Recognition of a Commensalibacter OmpA-like protein by a nanobody

The target was an OmpA-like domain-containing protein from Commensalibacter, possibly a single domain of a longer chain. Its binding site combined a helical face with neighboring loops. No binding was measured for this account, and every structure and outcome is a computed prediction.

Target sequence: MRRFLPIIFGSLLLAACSQTTSLTPNNNRTYVIFFPFASSELDDAAMTTINQAVKYAKSFPEKQVYVEGYAAVYGDMSLDEMMASQRTQAVAQQIVTDGVDKVRVHDSAQPPANQADQVAARRVEIEVK

Starting nanobody sequence: QVQLQESGGGSVQPGGSLTLSCAASGYTSGINLMGWFRQAPGKENEGVAAINGSGSTTTYADSVKGRFTISRDNAKDTVYLRMNSLKPEDTAIYYCASIVNYDESEEPDTYWGQGTQVTVSS

Predicted complex (target, then binder):
């Protein structure tokens, strides 16, 4: 007296991800891009993040796109500000190239702050709001 | 040792054009940024234009957008600033500057040229 019933579970493939797609919230979103030391070149990770921001901005055409860069303090303030402007513009130009109308894209580079975190200063923030 | 040499400065009437050149030498690694700054008498140093190492990104001060164009020739290690529709307010000493990364674990090296005078007057 030992019968193993074959458990036929052929129809229990759960698409459990549908709950996250039933409502796309019209929330504000922030994306962060970090840059290599002393560089304003966009790497693959940066391009992926920009693509995500662009997809969201295209889904909500009433939202504006704000691109904000930050100056690190490396000792030459004029060049630190120019690098921040370069990083900011690299991201802003790529957003426009990827199909967001230029009139929706607003860029700003902050002057060097008296902050100690050099890695955090090598960033650009994209806000879709 | 990195050296930056500006040339092409001079005097021009309002509405005129000039092209500045910045020749770079002595680099042992890539140049991450080349830029132009200017300083008018009694004023702070002002960023004018910049171009990154790949040439993919150019930036301009609002006061020069549409009038000035930065470009580079990597075969000659030279950066150009073409200045059109010049105004008396553009009168300044123009400096070329660069950011070079010799060592990713250290601070970037920065270099400045000696400057070239641009005068716009009638």

Residues are numbered sequentially along each chain. In the starting model, the nanobody's CDR2 lay against target Glu41, Gln86 and Gln89. CDR1, CDR3 and the framework covered the helical Leu79, Met82 and Met83, and the loops bearing target Phe37, Ala38 and Tyr74. Each trial mutated the nanobody and was compared with the reference, the best design up to that point.

The first trial combined Gly35Leu in CDR1 with Glu106Arg in CDR3, whose original residues only grazed target Met82 and Phe37, respectively. The pair was predicted to destabilize the complex severely. Leu35 packed against target Leu79 and Met82, and Arg106 found no steady partner, while binder Asn32 lost Ala38 and Leu33 lost Met82. The leucine may have crowded its neighbors, although the charge reversal could also have contributed.

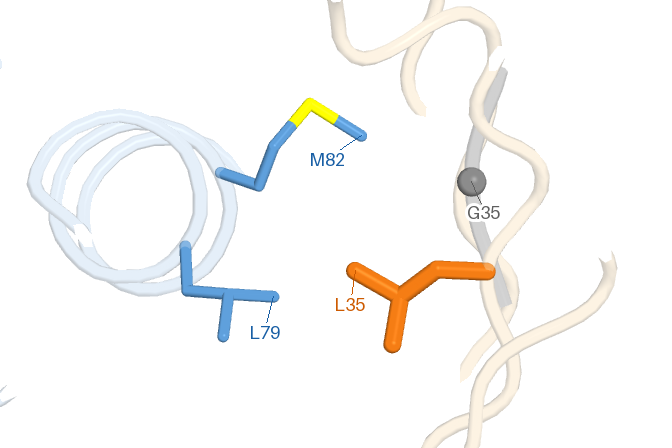
Gly35Leu near target Leu79 and Met82, with the old residue in gray, the new in orange and the target in blue. These views use one predicted model apiece and draw its polar contacts as dashes; the description keeps to bonds found in a majority of the models.

Thr110Tyr replaced a CDR3 residue that rested on target Leu79. It was predicted to boost binding and became the reference. The tyrosine kept that contact, added packing on Tyr74 and Asp76, and formed a hydrogen bond to Asp80. A ring tipped with a hydroxyl probably suited this mixed nonpolar and acidic patch.

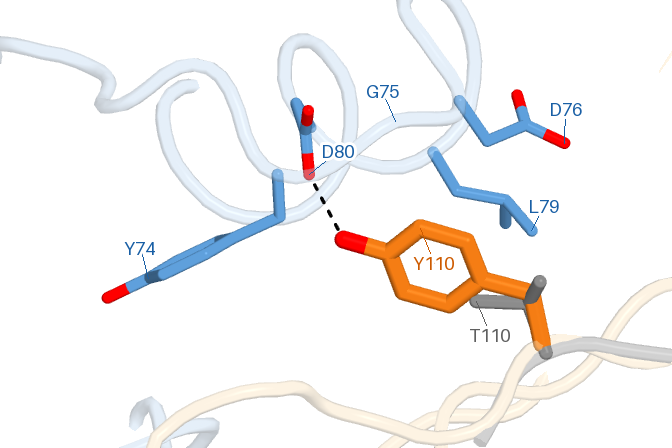
Thr110Tyr with target Tyr74, Gly75, Asp76, Leu79 and Asp80.

Thr58Glu altered a CDR2 residue whose backbone was hydrogen-bonded to target Gln93. Predicted binding was essentially unchanged, and the mutation was not kept. Glutamate preserved the bond, which presumably depended little on the side chain.

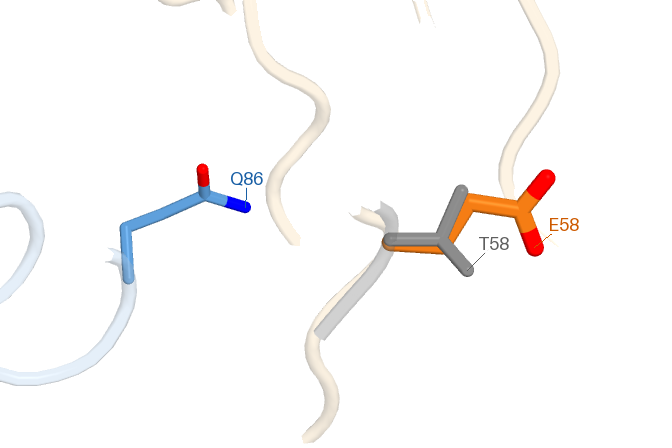
Thr58Glu beside target Gln86.

Ser98Gly removed a CDR3 side chain at a position that skimmed target Leu79. The modelled complex was about as stable as before, so the serine stayed. Glycine made the same marginal contact, suggesting that the side chain had contributed little.

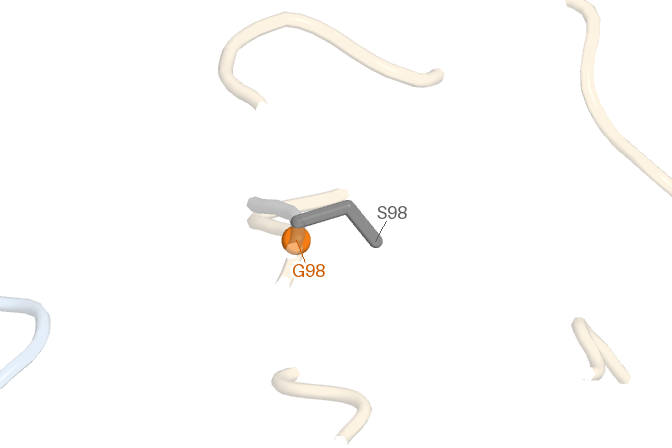
Ser98Gly, with no target residue near enough to show.

Thr58Tyr and Tyr110Trp together changed the residue bonded to target Gln93 and the ring lying across Tyr74, Asp76 and Leu79. They were predicted to diminish binding greatly. No reliable binding arrangement emerged, so the cause remained unclear, though tryptophan is bulkier than tyrosine and lacks its hydroxyl.

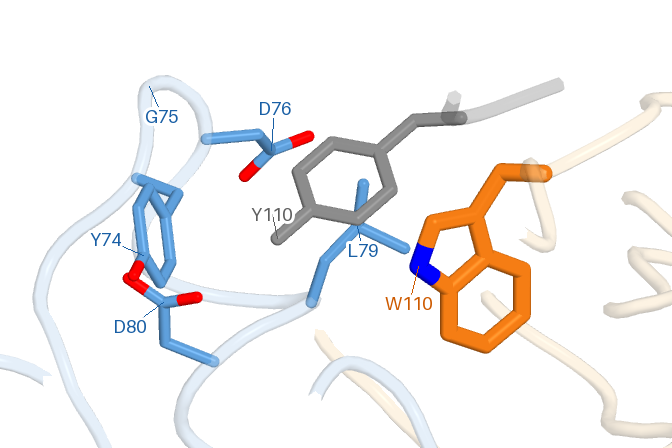
Tyr110Trp with target Tyr74, Gly75, Asp76, Leu79 and Asp80.

Tyr110Ala, made alone, removed that same ring and its hydrogen bond to target Asp80. It was predicted to destabilize the complex sharply. Alanine scarcely reached Leu79, binder Ala97 lost its packing there, and binder Ser54 lost its bonds to Glu41. The tyrosine therefore seemed to help seat the wider interface.

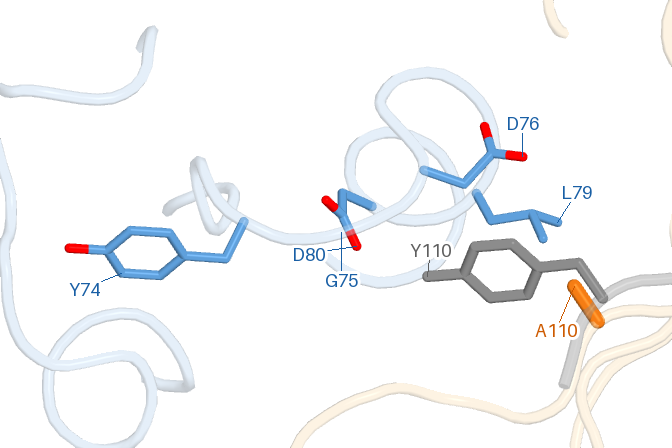
Tyr110Ala with target Tyr74, Gly75, Asp76, Leu79 and Asp80.

Asn52His replaced a CDR2 residue hydrogen-bonded to target Glu41, and the accompanying Glu106Leu changed one that brushed target Phe37. Predicted binding fell steeply, and the nanobody could not be placed with confidence. Histidine may have fitted poorly beside Glu41, but the two effects could not be separated.

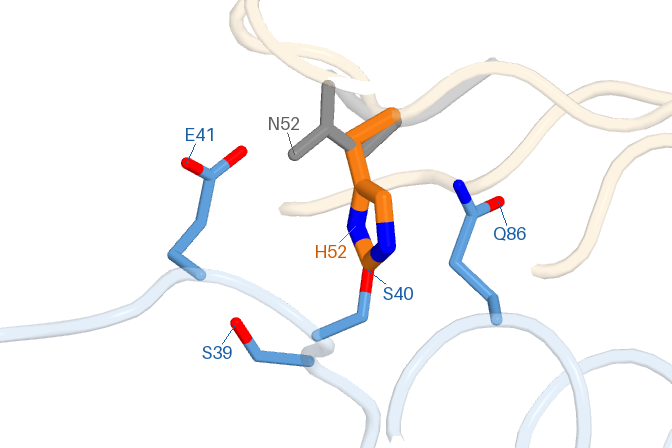
Asn52His, overlaid on the reference pose, with target Ser39, Ser40, Glu41 and Gln86.

Asn32Gln in CDR1 was paired with Gly53Lys in CDR2. Asn32 had packed on target Ala38 and bonded to its backbone, while Gly53 hardly met Glu41. The pair was predicted to stabilize the complex, and both mutations entered the reference. Gln32 kept the packing without the bond, and Lys53 bonded to Glu41 through its backbone. Binder Asn101 also gained a bond to the backbone of target Phe37, and binder Glu104 packed on Pro36. The loops may have settled more closely, though neither mutation could be credited alone.

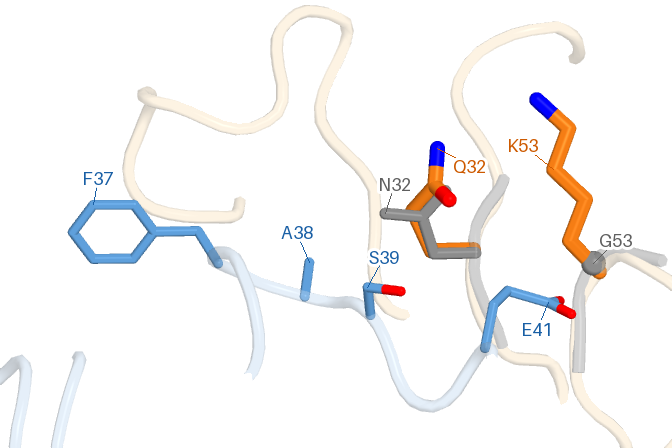
Asn32Gln and Gly53Lys with target Phe37, Ala38, Ser39 and Glu41.

Asn52Arg and Thr58Asp changed a partner of target Glu41 and a residue by then only lightly touching Gln86 and Gln89. The combination was predicted to diminish binding drastically. The nanobody adopted a different pose, with Arg52 forming salt bridges to target Asp76 and Glu81 and a hydrogen bond to Ser78. These apparently did not compensate for leaving the original arrangement.

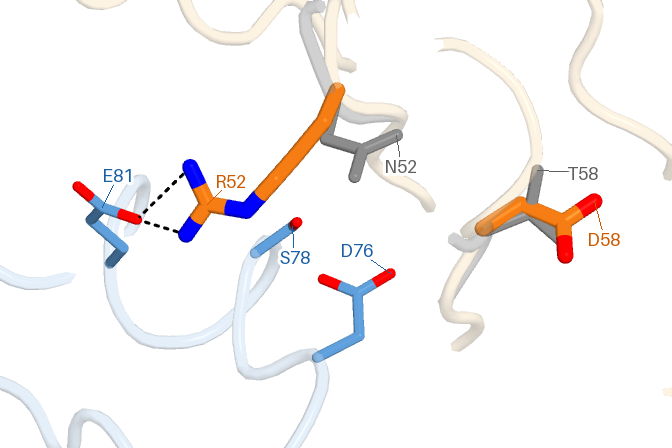
Asn52Arg and Thr58Asp with target Asp76, Ser78 and Glu81, the reference binder overlaid on the new pose.

Ser98Phe put a large ring at the position skimming target Leu79. It had little effect on predicted binding and was set aside. Phenylalanine made no lasting target contact, which, like the glycine result, suggested a side chain outside the interface.

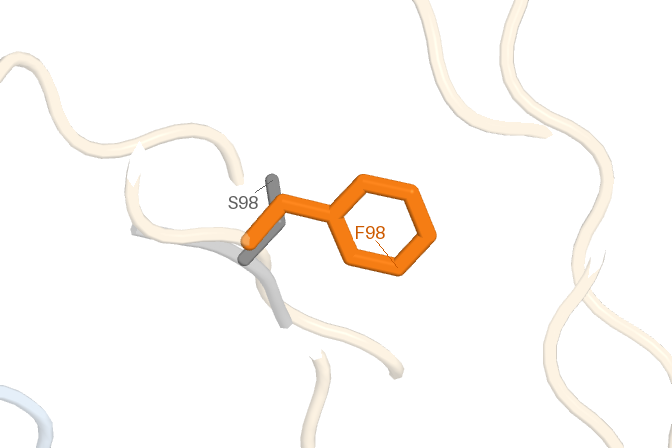
Ser98Phe, with no target residue within drawing range.

Ser54Lys and Tyr110Pro replaced a serine bonded to target Glu41 through both backbone and side chain, and the tyrosine spanning Tyr74 to Asp80. Together they were predicted to destabilize the complex heavily. Lys54 formed a salt bridge with Glu41, but binder Asn52 lost its bond there. Pro110 packed only on Asp76 and Leu79, and Ala97 again lost Leu79. Given the alanine result, losing the tyrosine was a likely contributor.

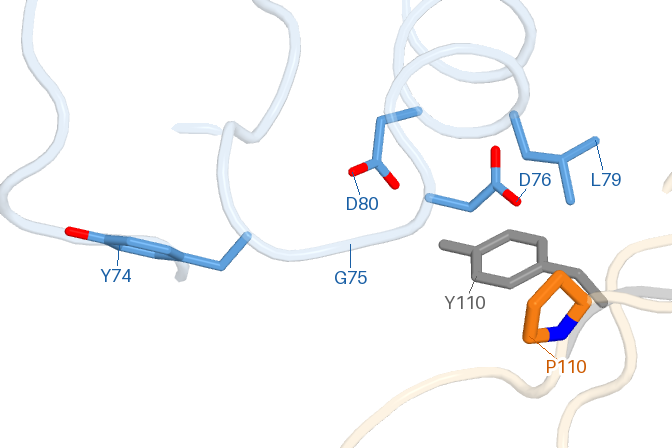
Tyr110Pro with target Tyr74, Gly75, Asp76, Leu79 and Asp80.

Asn52Gly removed the amide bonded to target Glu41, while Pro108Val changed a CDR3 residue resting on Tyr74. A large loss of binding was predicted. Gly52 made only faint contacts, and Val108 packed on target Phe37 instead. Binder Ala50 lost its backbone bond to Gln86, and Asn101 its bond to target Phe37, suggesting that both CDRs had loosened.

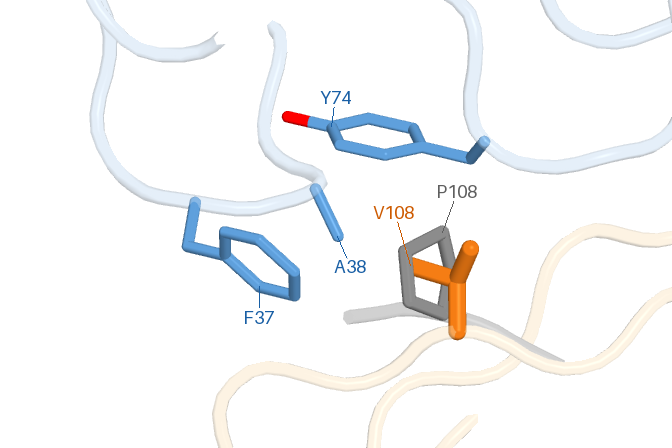
Pro108Val with target Phe37, Ala38 and Tyr74.

Leu33Gln and Asn52Gln altered the CDR1 leucine packed on target Met82, Met83 and Gln86, and the asparagine facing Glu41. They were predicted to destabilize the complex profoundly, and no dependable pose was found. A polar group against the methionines or an overlong amide at Glu41 could each have been responsible.

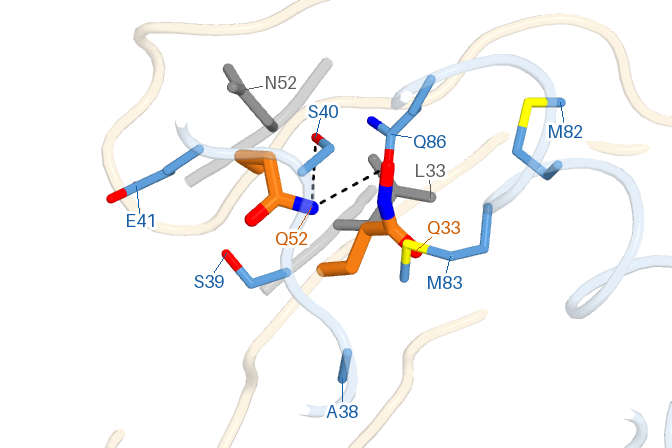
Leu33Gln and Asn52Gln with target Ala38, Ser39, Ser40, Glu41, Met82, Met83 and Gln86.

Ser56Arg in CDR2 accompanied Glu107Arg in CDR3. The serine had grazed target Glu41, and the glutamate had packed on target Phe37 and Tyr74. The pair was predicted to boost binding and was carried forward. Arg56 only brushed Leu42 and Gln93, whereas Arg107 packed on Tyr74 and bonded to its backbone. Binder Asn101 and Pro108 gained packing on target Phe37, although several other contacts with that loop disappeared. The new bond, or added positive charge near an acidic site, may have helped, but neither mutation was tested alone.

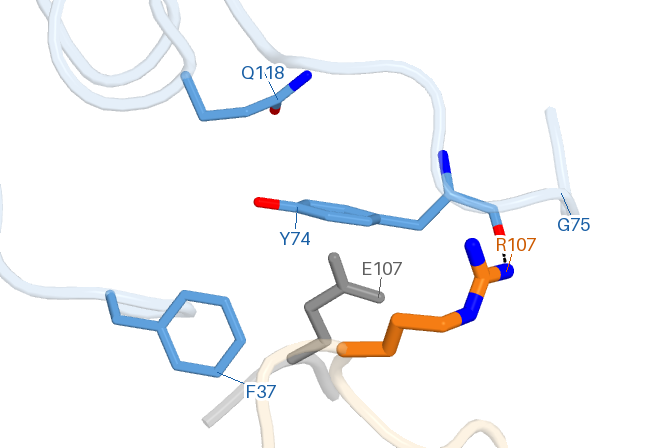
Glu107Arg with target Phe37, Tyr74, Gly75 and Gln118.

Asn52Ser shortened the residue bonded to target Glu41, and Ala97Met enlarged a CDR3 residue packed on Leu79. These mutations were predicted to diminish binding severely. Ser52 bonded through its backbone to Gln86 instead. Met97 still touched Leu79, but binder Ile99 lost Leu79 and Met83, and Arg107 lost its bond to Tyr74. The methionine may have pushed CDR3 outward, compounding the loss at Glu41.

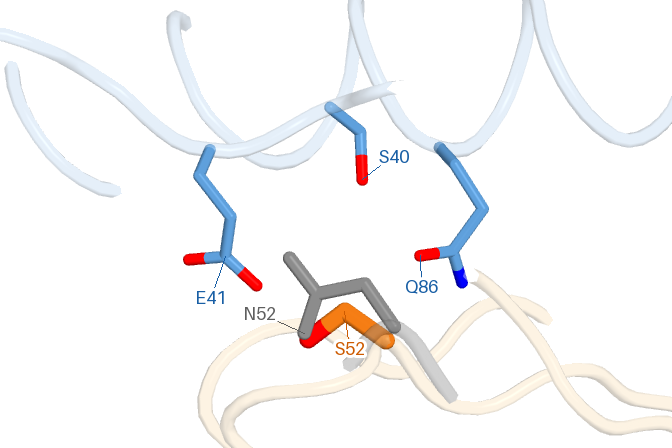
Asn52Ser with target Ser40, Glu41 and Gln86.

The best design carried Asn32Gln, Gly53Lys, Ser56Arg, Glu107Arg and Thr110Tyr. It was predicted to bind far better than the starting nanobody, with a confidently modelled interface.

Final nanobody sequence: QVQLQESGGGSVQPGGSLTLSCAASGYTSGIQLMGWFRQAPGKENEGVAAINKSGRTTTYADSVKGRFTISRDNAKDTVYLRMNSLKPEDTAIYYCASIVNYDESERPDYYWGQGTQVTVSS

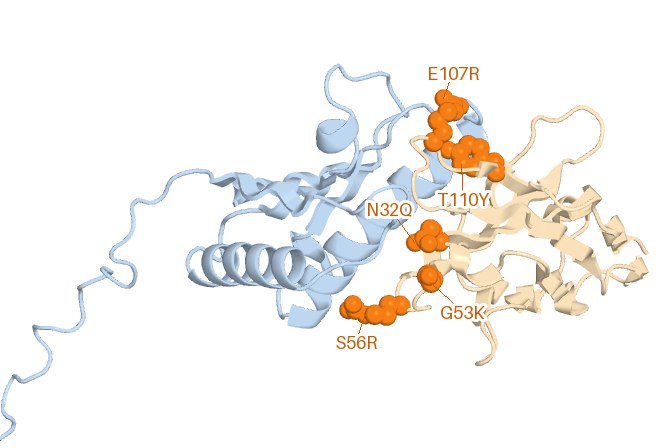
The final complex, with the target in pale blue, the nanobody in pale orange and the mutated side chains as orange spheres.

The predictions favored a nonpolar cover for target Leu79, Met82 and Met83, supplied by binder Leu33, Phe37, Ala97, Ile99 and Trp112. The clearest preference was for tyrosine at binder position 110, packing on Tyr74 and Leu79 while bonding to Asp80. Target Glu41 was best served by the small polar Asn52 and Ser54 and the backbone of Lys53, while binder Ala50, Thr57 and Thr59 held Gln86. Gln32 and Lys53 were favored as a pair, as were the arginines at 56 and 107. Position 98 tolerated very different sizes, and position 58 accepted glutamate.

The predictions argued against giving up Tyr110 or replacing Asn52, although every Asn52 substitution came with a second mutation. With the same caveat, they discouraged bulk at binder positions 35 and 97, polarity at 33, and new salt bridges gained at the expense of existing hydrogen bonds.